Mutating a nanobody against a DUF721 protein from Terriglobus

The target is a DUF721 domain-containing protein from Terriglobus, and the sequence used may cover just one domain of it.

Target sequence: MQTMRDLLRSVLGDSLSALPPVERLAAAWPVAAGSSIAVHSLVARLEGTVVTVHVADRAWLQQLRSMTPQLRGELSRIARVPLTDILFEYSHD

Starting nanobody (VHH): DVQLVESGGGSVQAGGSLRLSCAASGKTSSIVAMGWFRQAPGKEREGVAAGLTLIPMTYYADSVKGRFTVSLDNAENTVYLQMNSLKPEDTALYYCAAAERFGGMYLRPKRYAYWGQGTQVTVSS

The site combines a largely nonpolar helical surface, including target Ala26, Ala27, Pro30 and Val39, with a strand running from Ser41 to Val43. Numbering is sequential along each chain and follows no antibody scheme. All structures and binding outcomes here are computed predictions, with no affinity measurements behind them.

At the start, the nanobody's CDR2 loop lays Met57 and Tyr59 against the helical surface. In CDR3, Phe102 and Leu107 add nonpolar contacts, while Gly103 and Met105 hydrogen-bond to the target's backbone. Every mutation is made in the nanobody, on the best design so far, called the baseline.

What happens when Tyr59 goes to Lys in CDR2 and Gly103 to Glu in CDR3? Prediction: a large loss. Tyr59 rests against target Ser35 and Val39, and Gly103 forms backbone hydrogen bonds with target Ala26 and Val43. The mutant cannot be placed reliably on the target. A side chain at 103 may obstruct that close approach, though Lys59 could also be responsible.

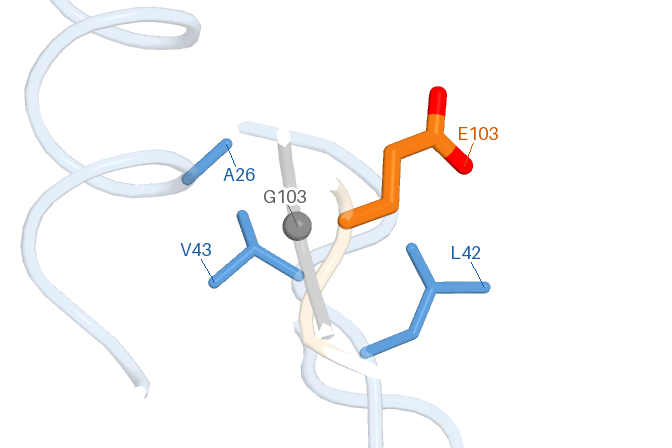
Gly103 to Glu, overlaid on the earlier pose by target Ala26, Leu42 and Val43, with the old side chain gray, the new one orange and the target blue. These views use one predicted model apiece and draw its polar contacts as dashes; a bond that most other predictions lack is treated as absent in the text.

How does the design fare with Leu54 to Thr and Tyr59 to Arg, both in CDR2? Prediction: the pair is expected to be strongly deleterious. Leu54 only grazes target Leu12, while Tyr59 covers Ser35 and Val39. No dependable binding geometry emerges. A charge beside nonpolar Val39 may be costly, but the two mutations cannot be separated.

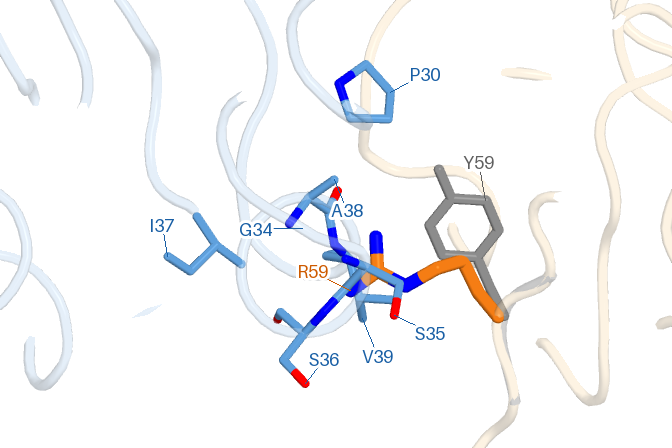
Tyr59 to Arg, overlaid on the earlier pose near target Pro30, Ser35 and Val39.

What does Gly104 to Arg in CDR3 do? Prediction: it is predicted to weaken binding greatly. Gly104 lightly brushes target Ala38, Ser41 and Leu42, and with Arg the complex becomes uncertain. Since both neighbours of 104 hydrogen-bond to the target's backbone, its slight contact probably reflects the small size of glycine more than any spare room.

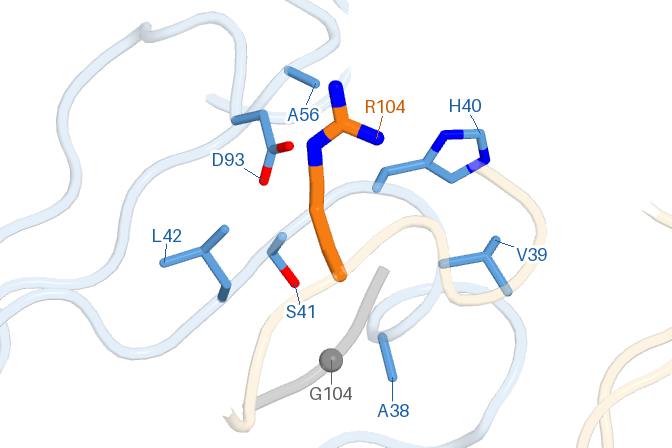
Gly104 to Arg, with target Ala38, Ser41 and Leu42.

What follows from Gly103 to Ile together with Gly104 to Glu? Prediction: predicted binding is sharply reduced. The glycines bring CDR3 up against the target strand, with Gly103 bonded to Ala26 and Val43, and the mutant finds no convincing placement. Branched Ile and charged Glu both add bulk and limit backbone flexibility, so either could disturb the fit.

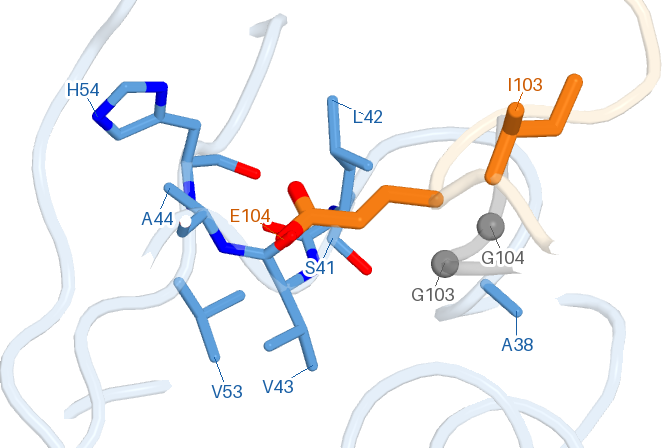
Gly103 to Ile and Gly104 to Glu, overlaid on the earlier pose near target Ser41, Leu42 and Val43.

What is the effect of Tyr59 to Thr? Prediction: a gain, and Thr59 enters the baseline. The smaller residue only skims target Ser35 and Val39, where Tyr sat firmly. Elsewhere, nanobody Leu54 settles against target Leu12, and nanobody Arg111 against target Leu42. The benefit may come from this resettling, since contact at 59 itself decreases.

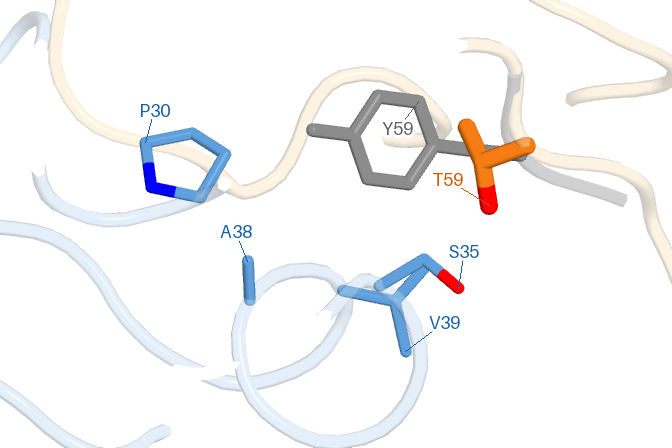
Tyr59 to Thr, with target Pro30, Ser35, Ala38 and Val39.

How do Leu52 to Ile in CDR2 and Gly104 to Gln compare with the baseline? Prediction: a large loss. Leu52 leans on target Pro30, and Gly104 lies lightly against Pro30, Ala38, Ser41 and Leu42. The mutant's position is unresolved. Gln may crowd the strand even without a charge, although the altered branching at 52 could matter too.

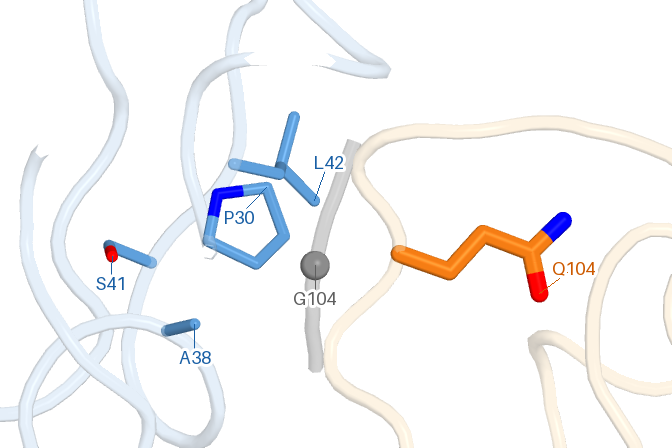
Gly104 to Gln, with target Pro30, Ala38, Ser41 and Leu42.

What about Thr58 to Val in CDR2 with Phe102 to Ser in CDR3? Prediction: the combination is predicted to weaken binding. Position 58 grazes target Ser35 either way. Ser102 keeps the contacts Phe made with target Ala26 and Ala27 but does not reach Leu19, and nanobody Leu54 loses its packing against target Leu12. Reduced nonpolar burial is a plausible cause.

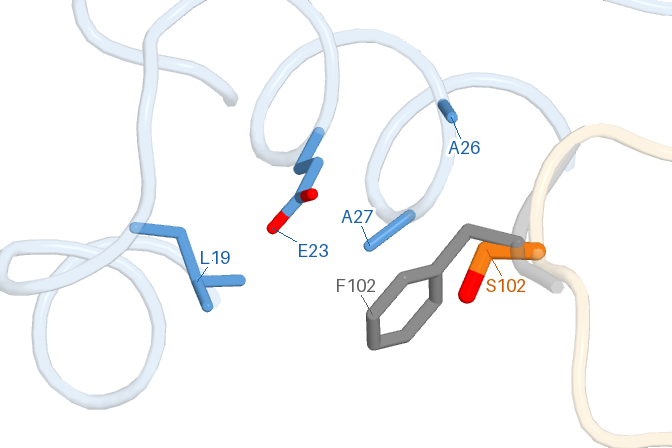
Phe102 to Ser, with target Leu19, Glu23, Ala26 and Ala27.

What comes of Gly103 to Ala with Leu107 to Tyr, both in CDR3? Prediction: predicted binding is greatly reduced. In this baseline, Gly103 hydrogen-bonds to the backbone of target Ala26 and Leu107 rests on target Val39. No trustworthy complex is obtained. Even a methyl group may be too much at 103, or the larger ring at 107 may fit poorly.

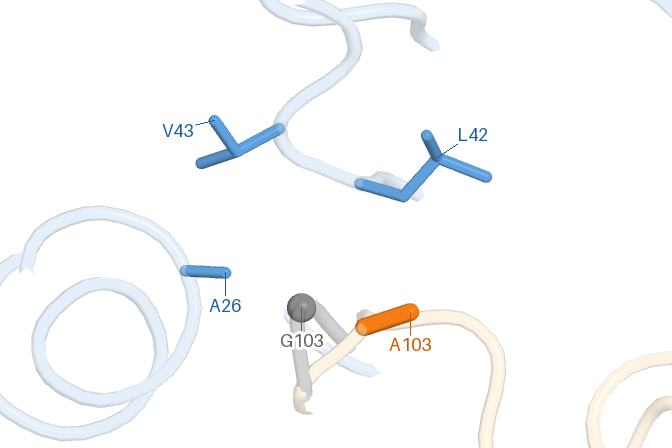
Gly103 to Ala, with target Ala26, Leu42 and Val43.

How does CDR2 respond to Leu52 to Tyr and Leu54 to Pro? Prediction: the pair is predicted to be beneficial, and both mutations join the baseline. Tyr52 keeps Leu's contact with target Pro30, adds packing against Ala27 and hydrogen-bonds to that residue's backbone. Pro54 has less contact with target Leu12 than Leu did. Nanobody Phe102 also leaves target Leu19, and nanobody Arg108 loses a salt bridge to target Asp93. The new hydrogen bond may outweigh these losses, though proline could also help by stiffening the loop.

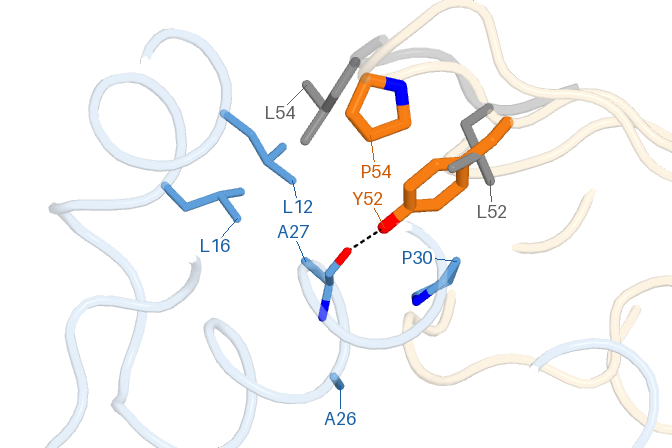
Leu52 to Tyr and Leu54 to Pro, with target Leu12, Ala27 and Pro30.

What results from Tyr52 to Ser with Lys110 to Gly in CDR3? Prediction: a large loss. Neither new residue holds a lasting contact, so Tyr52's hydrogen bond and packing disappear along with Lys110's salt bridge to target Asp93. Nanobody Phe102 regains target Leu19, but Met57 leaves target Gly34, and the backbone bonds from Gly103 to target Val43 and Met105 to target Ser41 break. Ser has a hydroxyl but presumably lacks the reach of Tyr.

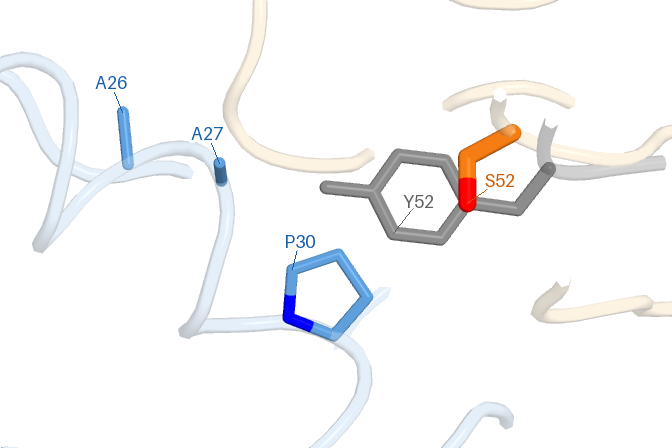
Tyr52 to Ser, with target Ala26, Ala27 and Pro30.

What happens with Gly103 to His and Leu107 to Lys? Prediction: they are predicted to be strongly deleterious. Gly103 bonds to target Ala26 and Val43, and Leu107 covers Val39, whereas the mutant has no well-defined place on the target. A ring at the tight backbone contact and a charge beside valine are both plausible causes.

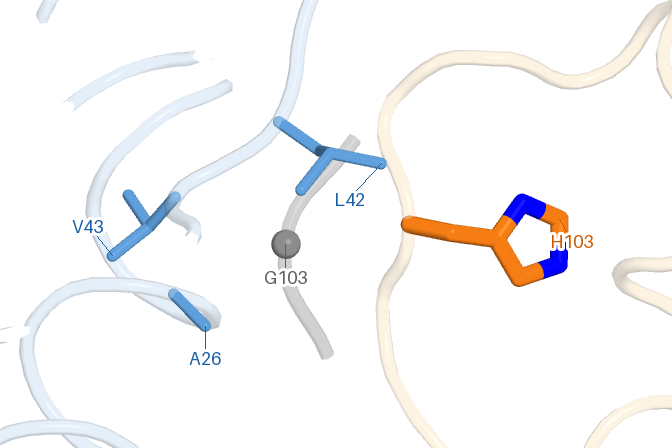
Gly103 to His, with target Ala26, Leu42 and Val43.

How do Ile55 to Tyr in CDR2 and Lys110 to Leu affect the design? Prediction: predicted binding is reduced. Ile55 nestles among target Leu8, Leu12 and Val31. Tyr keeps Val31 but trades the two leucines for Leu16, Ala27, Ala28 and Ile78, and nanobody Phe102 picks up target Leu19. Leu110 cannot form the salt bridge to target Asp93, and Gly103 loses its bond to target Val43. The new packing apparently does not make up for what is lost.

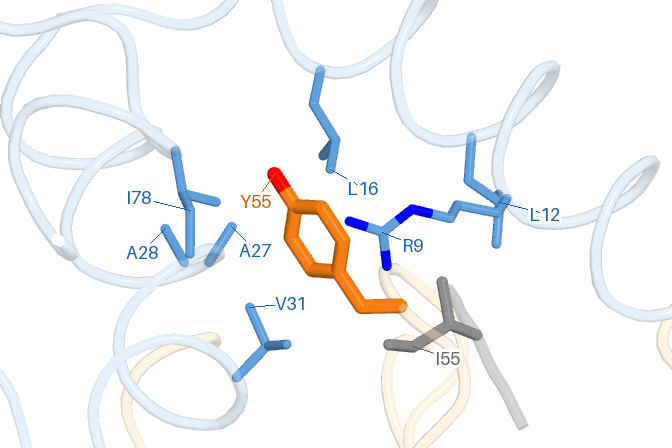
Ile55 to Tyr, with target Leu12, Leu16, Ala27, Ala28, Val31 and Ile78.

What do Thr59 to Phe and Glu100 to Ile in CDR3 bring? Prediction: a large gain, and both are carried into the baseline. Where Thr only skimmed target Ser35 and Val39, Phe lies against both and against Pro30. A nonpolar ring suits that patch, though the earlier gain on replacing Tyr suggests that a ring alone is not enough. Position 100 makes no persistent target contact as Glu or Ile, so contacts cannot explain any share it has in the gain.

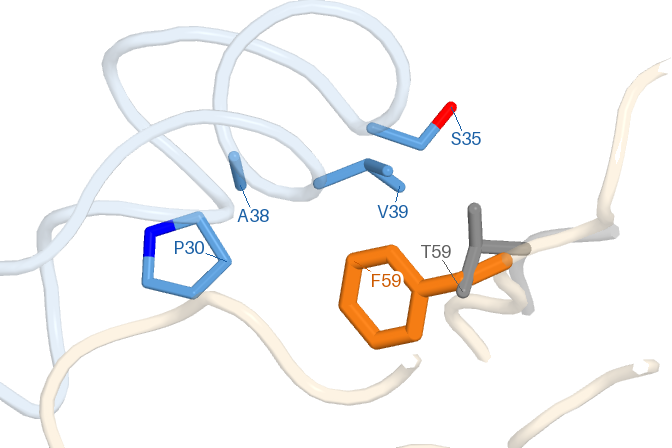
Thr59 to Phe, with target Pro30, Ser35, Ala38 and Val39.

What is the outcome of Gly104 to Phe? Prediction: it is predicted to weaken binding severely. Despite its size, Phe merely brushes target Ser41 and Leu42 and gives up glycine's light contact with Ala38. Gly103 loses its backbone bonds to target Ala26 and Val43, and Met105 loses its bond to Ala38. The ring seems to lever the loop away, suggesting a lack of space whatever the side chain's polarity.

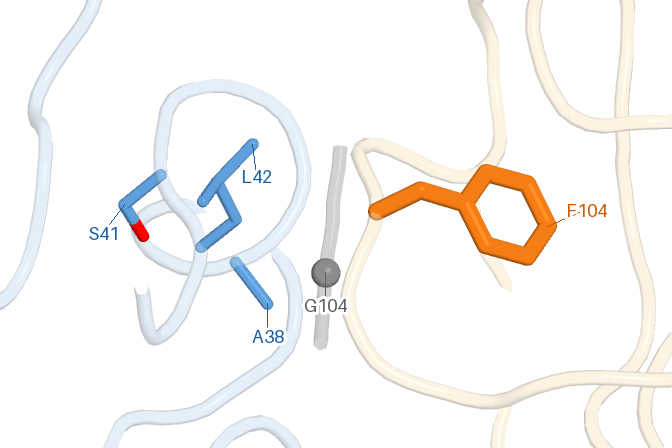
Gly104 to Phe, with target Ala38, Ser41 and Leu42.

How does Tyr52 to Ile fare? Prediction: a large loss. Ile still rests on target Pro30 but cannot hydrogen-bond to the backbone of Ala27. As the only mutation here, it shows that nonpolar contact with Pro30 does not replace Tyr in this baseline. The missing bond is a likely reason, though Ile also differs in shape.

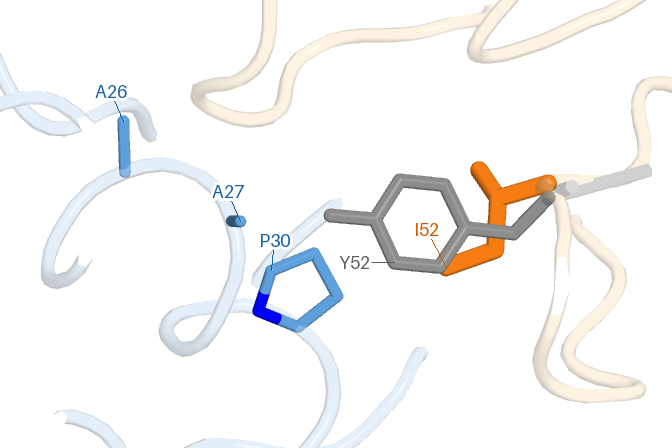
Tyr52 to Ile, with target Ala26, Ala27 and Pro30.

What follows from Met57 to Leu in CDR2 and Met105 to Glu in CDR3? Prediction: predicted binding is much reduced. Met57 spans target Pro30, Val31, Gly34 and Ser35. Met105 bonds through its backbone to target Ala38 and Ser41 and lies against His40, Ser41, Leu42, Val55 and Ala56. The mutant cannot be positioned with any certainty. Burying a carboxylate at 105 is probably costly, and branched Leu may fit less well than flexible Met.

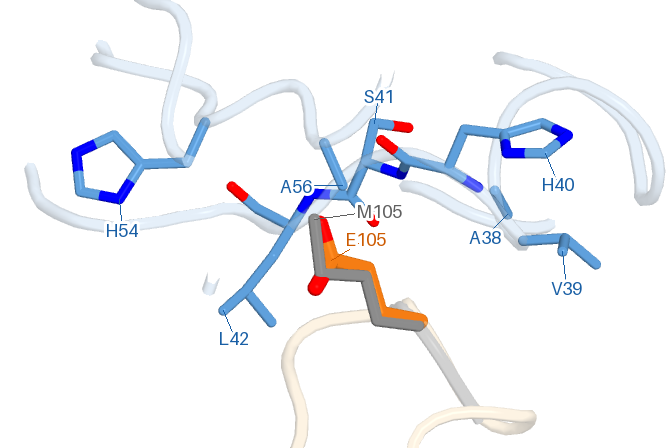
Met105 to Glu, overlaid on the earlier pose near target His40, Ser41, Leu42 and Ala56.

What do Tyr52 to Phe and Arg111 to Gly in CDR3 do? Prediction: the pair is predicted to be highly deleterious. Phe52 touches target Ala27 but loses Tyr's hydrogen bond and its contact with Pro30, while Gly111 gives up Arg's packing on target Leu42. Nanobody Phe102 gains target Leu16, but the backbone bonds from Gly103 to target Ala26 and Val43 and from Met105 to Ala38 vanish. The Tyr hydroxyl may help hold the nanobody in position, though the loss of Arg111 could equally be responsible.

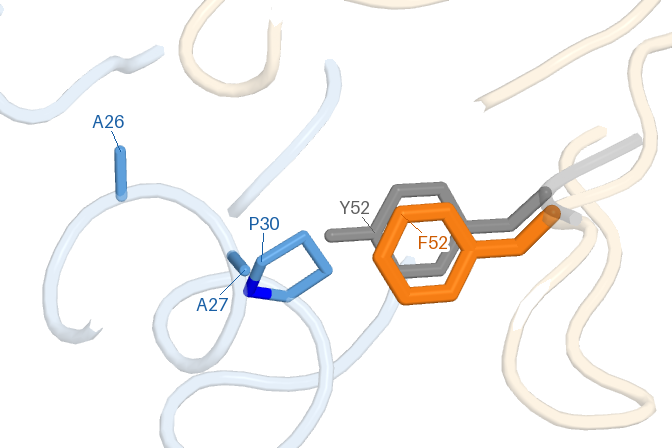
Tyr52 to Phe, with target Ala26, Ala27 and Pro30.

What is the effect of Tyr52 to His with Gly104 to Pro? Prediction: a large loss. Tyr52 engages target Ala27 and Pro30, and Gly104 sits close to Ala38, Ser41 and Leu42. No reliable arrangement is found for the mutant. His may be too short to reproduce the hydrogen bond, and Pro may force an unsuitable bend in CDR3.

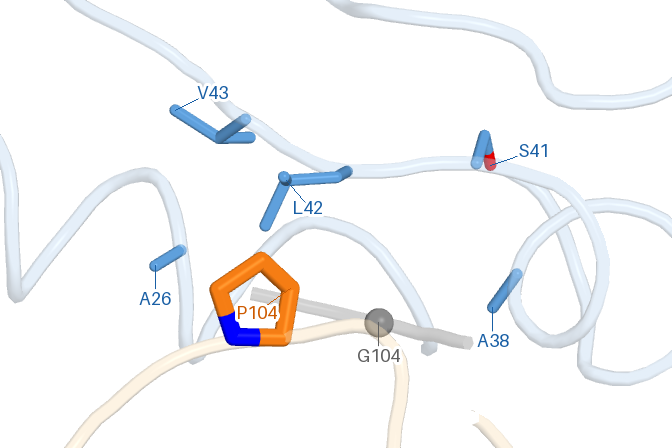
Gly104 to Pro, with target Ala26, Ala38, Ser41, Leu42 and Val43.

The best design overall carries Leu52 to Tyr, Leu54 to Pro, Tyr59 to Phe and Glu100 to Ile. Its interface is modelled with confidence, and its predicted binding is greatly improved over the start.

Final nanobody: DVQLVESGGGSVQAGGSLRLSCAASGKTSSIVAMGWFRQAPGKEREGVAAGYTPIPMTFYADSVKGRFTVSLDNAENTVYLQMNSLKPEDTALYYCAAAIRFGGMYLRPKRYAYWGQGTQVTVSS

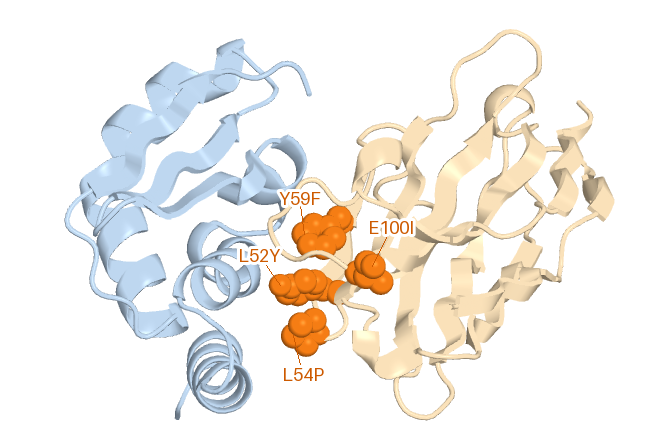
The whole final complex, with the target pale blue, the nanobody pale orange and the side chains that differ from the start as orange spheres.

Against this target, the predictions favor a CDR3 that can approach backbone to backbone. Nanobody Gly103 bonds to target Ala26 and Val43, Gly104 leaves room beside the strand, and Met105 bonds to Ala38 and Ser41 while burying a long, uncharged side chain. Around them, Phe102 and Leu107 supply nonpolar packing, Arg111 rests on target Leu42, and Lys110 offers a positive charge to target Asp93.

In CDR2, the predictions favor Tyr52, which combines packing on target Pro30 with a hydrogen bond to Ala27, and nonpolar Phe59 over Pro30, Ser35 and Val39. Ile55, Pro56 and Met57 provide further nonpolar cover for the helices. Pro54 and Ile100 belong to the best design, but neither is tested alone.

The predictions argue most directly against a side chain at 104 and against giving up Tyr52. Side chains at 103, charges at 59, 105 or 107, a small polar residue at 102 and removal of Lys110 or Arg111 also look unfavorable, although that evidence comes only from paired mutations.